# Side-chain substitutions in a minibinder against a UrcA family protein

The starting design is a 78-residue minibinder that lies against a largely helical surface of a UrcA family protein from *Usitatibacter rugosus*. All structures and binding outcomes here are computed predictions, and none has been measured.

Target sequence, possibly a single domain: MSQSGANMKKIHLMVLLTTALTAATTVGIGATVVSTPSLMTTENYVALKRAITAETSDLQLACGSLRGPDSHVCRAENVASERVMLAELDARYKGTFRASREAMLARIASRFDVDRSKCFLVTGFQRDNCIVAAHAEKSRSLMAVKAEG

Starting binder: MDDRLRRFLERLGEEFPQLASDLTAADLFFTPRERRRYRAAAAALSPEERRRNSERGRRKIREFLRELDRDEEAEAAA

Structure prediction before any mutation:
Amino acid sequence: MSQSGANMKKIHLMVLLTTALTAATTVGIGATVVSTPSLMTTENYVALKRAITAETSDLQLACGSLRGPDSHVCRAENVASERVMLAELDARYKGTFRASREAMLARIASRFDVDRSKCFLVTGFQRDNCIVAAHAEKSRSLMAVKAEG
Amino acid sequence: MDDRLRRFLERLGEEFPQLASDLTAADLFFTPRERRRYRAAAAALSPEERRRNSERGRRKIREFLRELDRDEEAEAAA
């Protein structure tokens, strides 16, 4: 029995990420070639990408009410969130280990970008220390991913 | 990237031990043995030596961070 009855025409970004229907089972095992009835159609995949990009554009406009470093943090957070959501969506669509690994790497890179953007809320040595700490955490996270491979 | 950061932090600890001990990265990147060694080296410095070394070390950190930014920009452009 196929699960072709649920077309996602309107998607909230949080609902998309938290929907754990059989789609979550395709992220980890899509490469097993088992015919899972919950595989995302290309049409739904494209629609979800479009929705994520559009929501990010709206959130970026909202950052315009902020000044200087606060605006930069706001924009960095939105870009980071979009990057992770797109990578995770791609991993669900493709269902491969490679796509899942790329999503993990995207999460690490996006955290670094946000961490670094926040460092510009401070100055002097506090900023330098903040940036070094962001690089150190990124390196540690990448080593953990490498060790699992 | 990981090796570059680690080598830089190790050089910082050898040349500027009090500054390396003050970094948040000391807790994330150095072993407890390395942290003890750098603290001991920092304690051996006079207050004037610590101040001068701290100023020099901060400049080295900024230089290194600028190098990282340049290399990332070059990689993105390629």

Residues numbered above 100 belong to the target throughout. The binder's first helix meets His135, Ala136 and Met143, its second touches Phe125, and the following loop runs across Asn129, Ala133 and Ala136. The fourth helix lies along Phe125, Ile131, Val132 and His135 and makes salt bridges to Asp128 and Arg116. Each trial modifies the running best, initially this design, and is compared with it. Only improvements are carried forward.

## The second helix and its loop

By the model's reckoning, the Asp22Met variant binds about as well as the running best. Both side chains rest against the target's Phe125 from the second helix, so a more hydrophobic partner here offers no evident advantage.

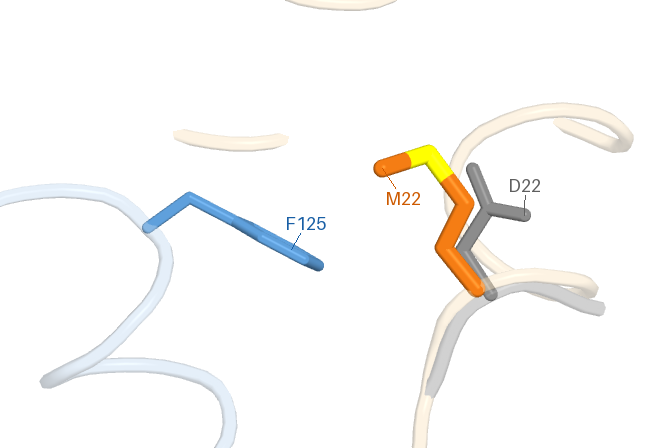
Asp22Met beside Phe125, with the old side chain gray, the new one orange and the target's residues blue. In every panel, a dashed line is a polar contact in that particular model; the text follows the consensus of the predictions, so the two can differ.

For Leu28Val, the predicted call is no real difference. In the loop, leucine only grazes Glu137 and Arg140, whereas the shorter valine settles against Ala136. Binder Leu65 also gains contact with Asp128, but Leu28 is retained.

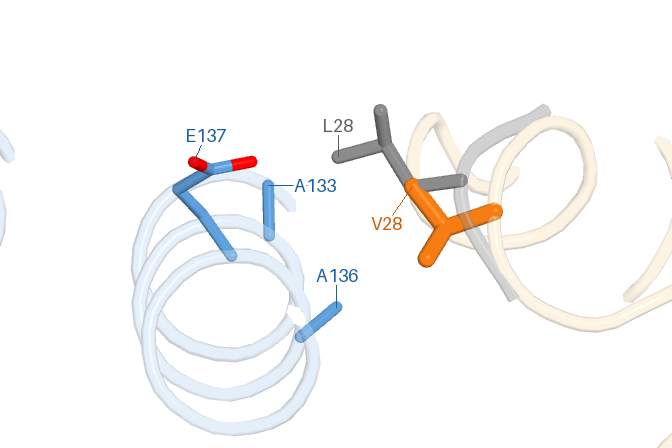
Leu28Val with target Ala133, Ala136 and Glu137.

## The fourth helix and the loop

With Arg58Lys, predicted binding comes out stronger, and this variant becomes the running best. Both residues lie against Phe125 from the fourth helix, and Leu65 now reaches Asp128. Lysine keeps the positive charge with a smaller end group, which may fit more easily beside the ring. The Leu65 contact is an unlikely explanation by itself, since it also appears in the previous trial.

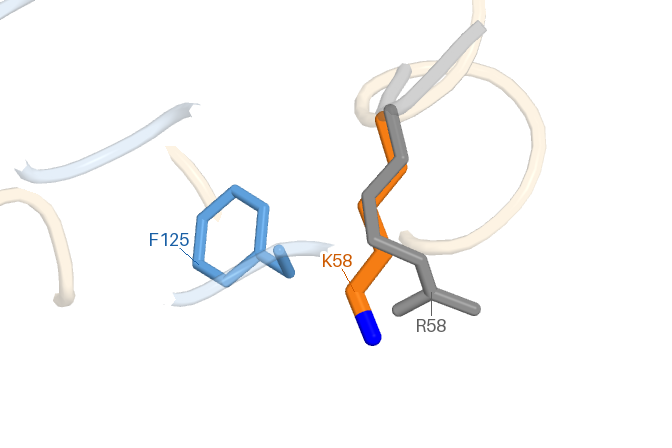
Arg58Lys beside target Phe125.

Leu65Met brings a steep decline in predicted affinity. Leucine, in the fourth helix, touches Asp128, Ile131 and Val132, while methionine keeps only the hydrophobic pair. This patch may suit a compact, branched side chain better than a flexible, linear one.

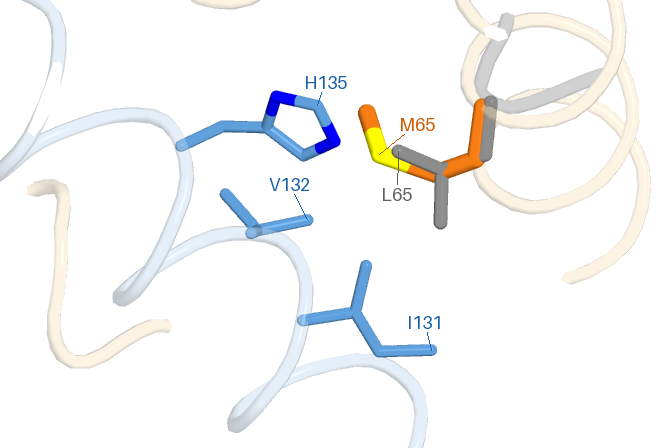
Leu65Met with target Ile131, Val132 and His135, the old binder laid onto the new pose.

Benchmarked against the running best, Ala26Leu/Leu28Val/Ala41Glu ranks lower for predicted binding. Leu28 by now touches Ala136, and valine extends this to Arg140, but binder Asp2 loses a hydrogen bond to Ser139. Neither loop position 26 nor position 41 in the third helix touches the target steadily, before or after. The decline cannot be assigned to one substitution.

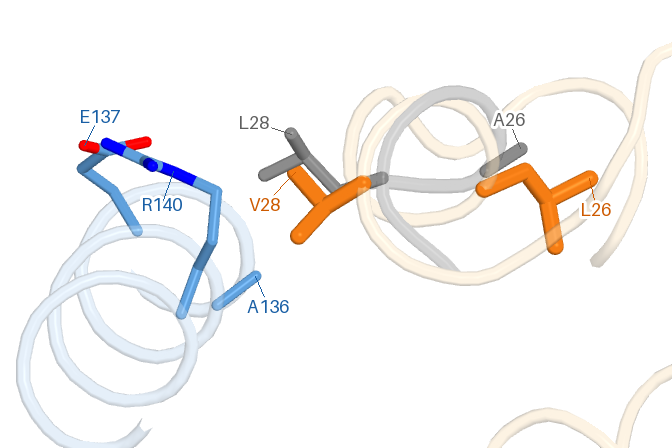
Leu28Val and Ala26Leu with target Ala136, Glu137 and Arg140.

Ile61Tyr seems, in the prediction, to diminish affinity greatly. Isoleucine rests against Phe125 from the fourth helix, whereas the tyrosine variant cannot be placed reliably on the target. The large ring may lack room, although its contacts are unknown.

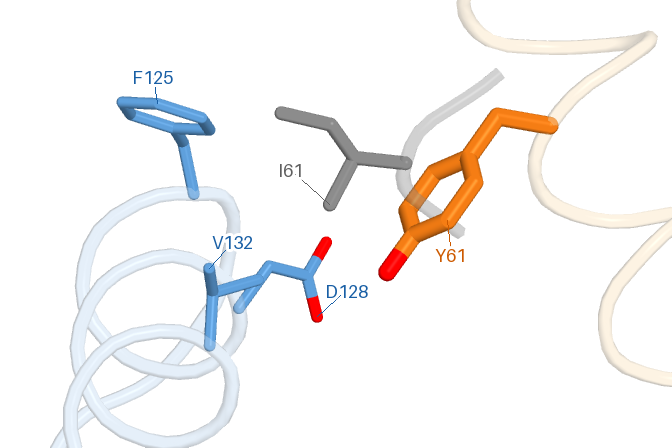
Ile61Tyr with target Phe125, Asp128 and Val132, the variant laid onto the earlier design's pose.

The Gly13Leu/Ala26Leu/Leu28Val variant is reckoned a stronger binder by the model, and all three substitutions are carried forward. Positions 13 and 26 make no steady target contact, while Val28 touches Ala136 and adds Arg140. Elsewhere in the binder, Asp22 gains contact with Phe125, Ala25 with Ala133 and Phe29 with Ser139. Leu19 leaves Phe125, Thr24 leaves Ala133, and Asp2 loses its hydrogen bond to Ser139.

The earlier triple variant shares both loop substitutions, which points to adding Leu13 or omitting Glu41 as the difference. Replacing glycine could stabilize the first helix, but no trial isolates that effect.

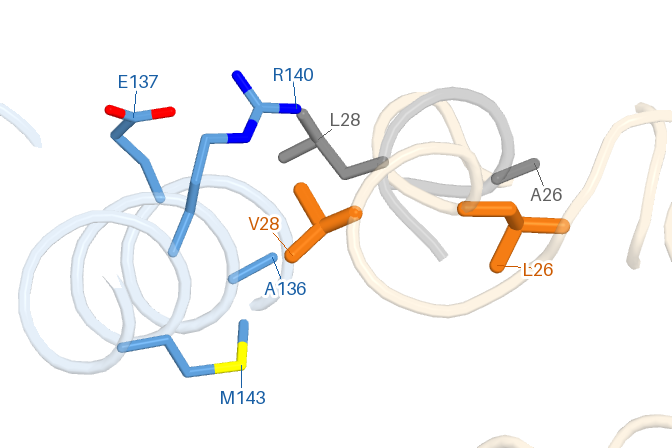
Leu28Val and Ala26Leu with target Ala136, Glu137, Arg140 and Met143.

For Asp27Glu/Ile61Met/Asp69Asn, the computed call is much worse. Glu27 loses the loop's salt bridge to Arg140, and neutral Asn69 only brushes Arg116, which aspartate pairs with. Met61 keeps Phe125 and adds Asp128 and Val132. New hydrogen bonds, from binder residues 22 and 72 to Asn129 and His135 respectively, do not compensate. The lost charge pairs are a plausible cause, though the substitutions are not separated.

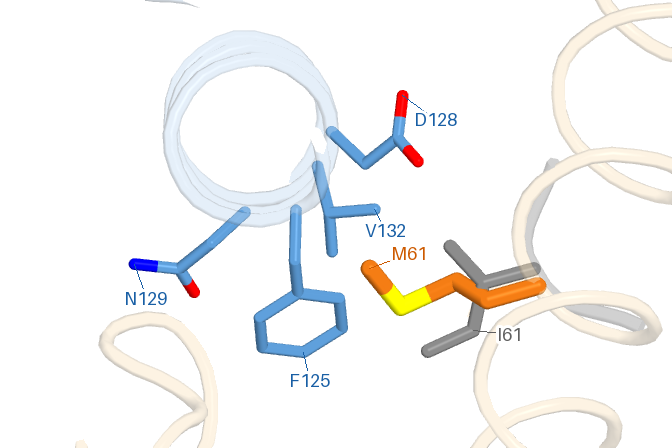
Ile61Met with target Phe125, Asp128, Asn129 and Val132.

With Val28Pro, modelled binding comes out weaker. Valine sits against Ala136 and Arg140, and proline hardly reaches either. Its ring restricts the backbone and may hold the loop in a less suitable shape.

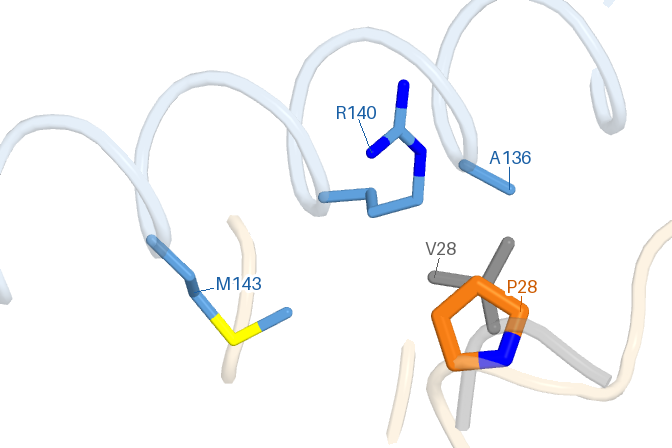
Val28Pro with target Ala136, Arg140 and Met143.

## Around Phe125 and Asp128

Lys58Met gives a decline in expected affinity. Methionine still lies against Phe125, so the contacts do not explain the result. Taken with Arg58Lys, it suggests a preference for a slender, positively charged side chain, perhaps because both the aromatic ring and acidic Asp128 are nearby.

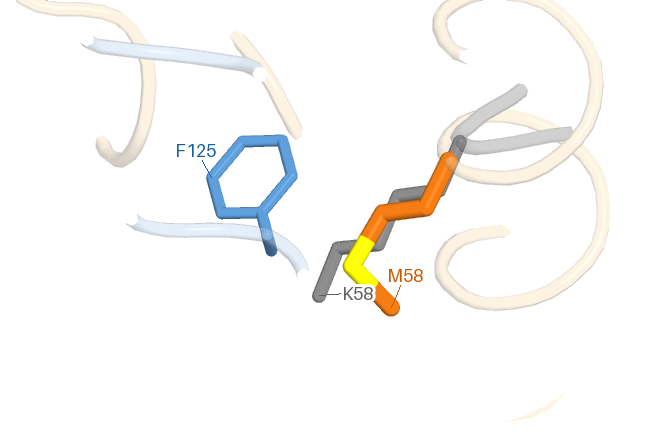
Lys58Met beside target Phe125.

Against the running best, Leu23Gln/Thr24Tyr/Ile61Leu ranks lower for predicted binding. Polar Gln23 gives up leucine's contact with Phe125. Tyr24 hydrogen bonds to Glu137 and Arg140, but threonine's backbone hydrogen bond to Asn129 disappears. Leu61 keeps Phe125 and adds Asp128 and Val132. The loop's original attachments may be worth more than the new ones, although no single substitution can be blamed.

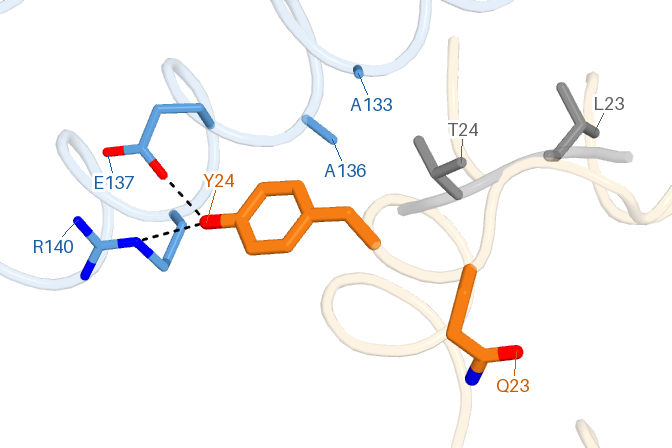
Thr24Tyr and Leu23Gln with target Ala133, Ala136, Glu137 and Arg140, the old binder laid onto the new pose.

Arg62Lys seems to leave predicted affinity intact, and arginine stays. Both residues lie against Asp128 from the fourth helix and form a salt bridge with it, suggesting that either positive group serves.

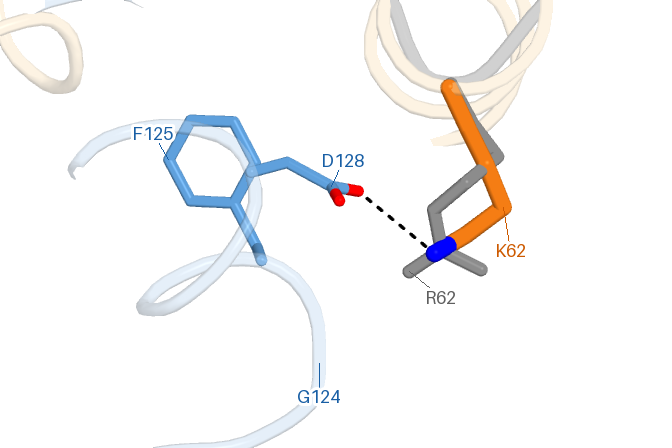
Arg62Lys with target Gly124, Phe125 and Asp128.

## His135, Arg116 and the Phe125 patch

By the model's estimate, the Leu68Lys variant is about as good a binder as the running best, and it is not adopted. Lysine preserves the fourth helix's contact with His135, probably through its hydrocarbon stem. Binder Leu5 loses Ala136 and Ile61 loses Phe125 without evident cost.

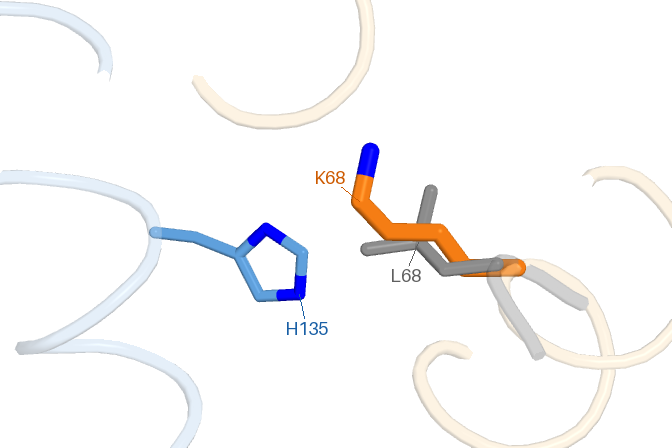
Leu68Lys beside target His135.

For Asp22Tyr, the predicted call is worse. Tyrosine maintains contact with Phe125 and adds a backbone hydrogen bond to Asn129. However, binder Ala25 shifts from Ala133 to Val132, and Phe29 leaves Ser139. Since methionine is tolerated here in the starting design, the bulkier ring may be displacing the loop.

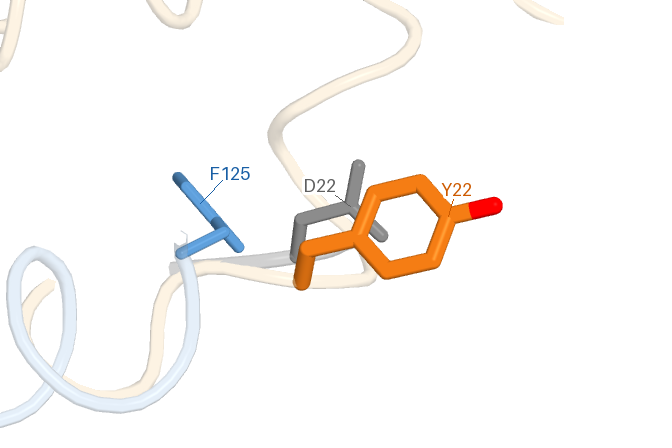
Asp22Tyr beside target Phe125.

With Asp69Tyr, computed binding comes out far weaker. The salt bridge to Arg116 gives way to a glancing contact, and in the loop Ala25 leaves Ala133 and Phe29 leaves Ser139. This single substitution supports a need for negative charge, consistent with the variant containing Asn69, though bulk may also contribute.

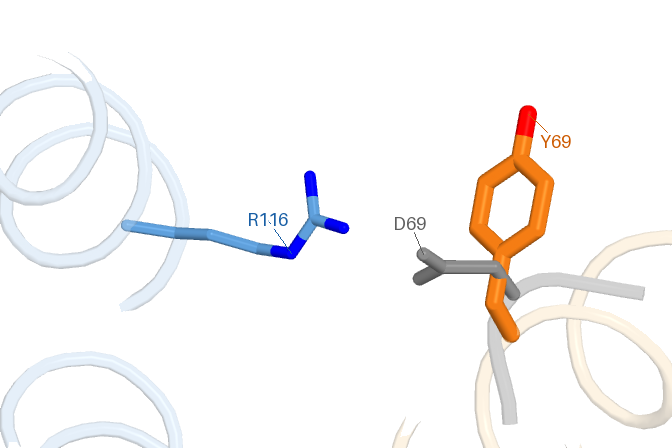
Asp69Tyr beside target Arg116.

Asp22Leu/Lys58Phe/Arg62Gln produces a decline in predicted affinity. Leu22 and Phe58 both keep contact with Phe125, while Ile61 loses it. Gln62 replaces the salt bridge to Asp128 with a hydrogen bond. Removing both positive charges near Asp128 could account for the result, but the individual effects are unresolved.

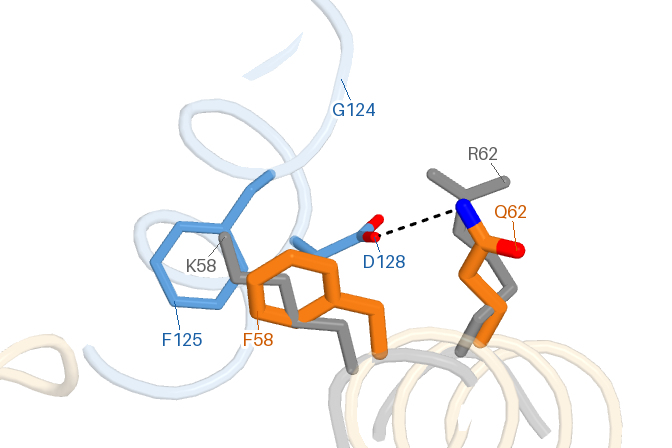
Arg62Gln and Lys58Phe with target Gly124, Phe125 and Asp128.

Set against the running best, Leu68Asn ranks lower for modelled binding. Asparagine scarcely reaches His135, and binder Ala25 loses Ala133. Since leucine and lysine both serve here, the position appears to need enough hydrocarbon length to lie against the ring.

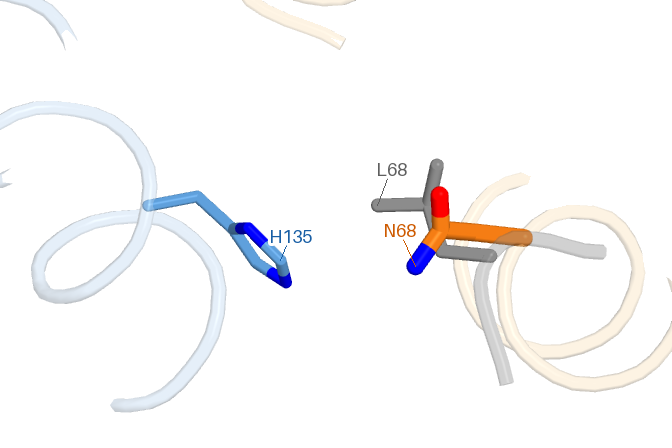
Leu68Asn beside target His135.

## The interface as a whole

The best design overall carries Gly13Leu/Ala26Leu/Leu28Val/Arg58Lys. It is predicted to bind far better than the starting design, and its interface is modelled with confidence.

Final binder: MDDRLRRFLERLLEEFPQLASDLTALDVFFTPRERRRYRAAAAALSPEERRRNSERGKRKIREFLRELDRDEEAEAAA

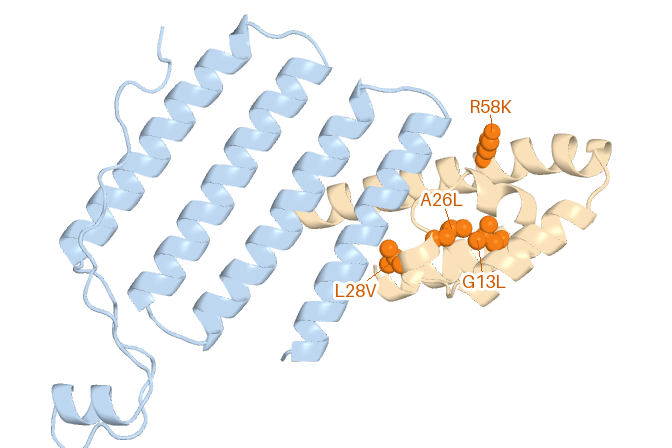
The final complex, with the target pale blue, the binder pale orange and the side chains that differ from the start as orange spheres.

Along the binder's fourth helix, the predictions favor aspartate at 69 opposite the target's Arg116, and arginine or lysine at 62 opposite Asp128. They favor lysine at 58 and isoleucine at 61 beside Phe125, leucine at 65 over Ile131 and Val132, and leucine or lysine at 68 against His135.

In the loop, they favor keeping Leu23 on Phe125, the Thr24 backbone bonded to Asn129, and Asp27 paired with Arg140, although these residues are varied only in combinations. Val28 suits Ala136 and Arg140, but its benefit, like that of Leu13 and Leu26, is established only as part of a group.

The predictions argue against tyrosine at 22, 61 or 69, methionine at 58 or 65, proline at 28 and asparagine at 68. On this surface, they favor close-fitting side chains and intact charge pairs over added bulk.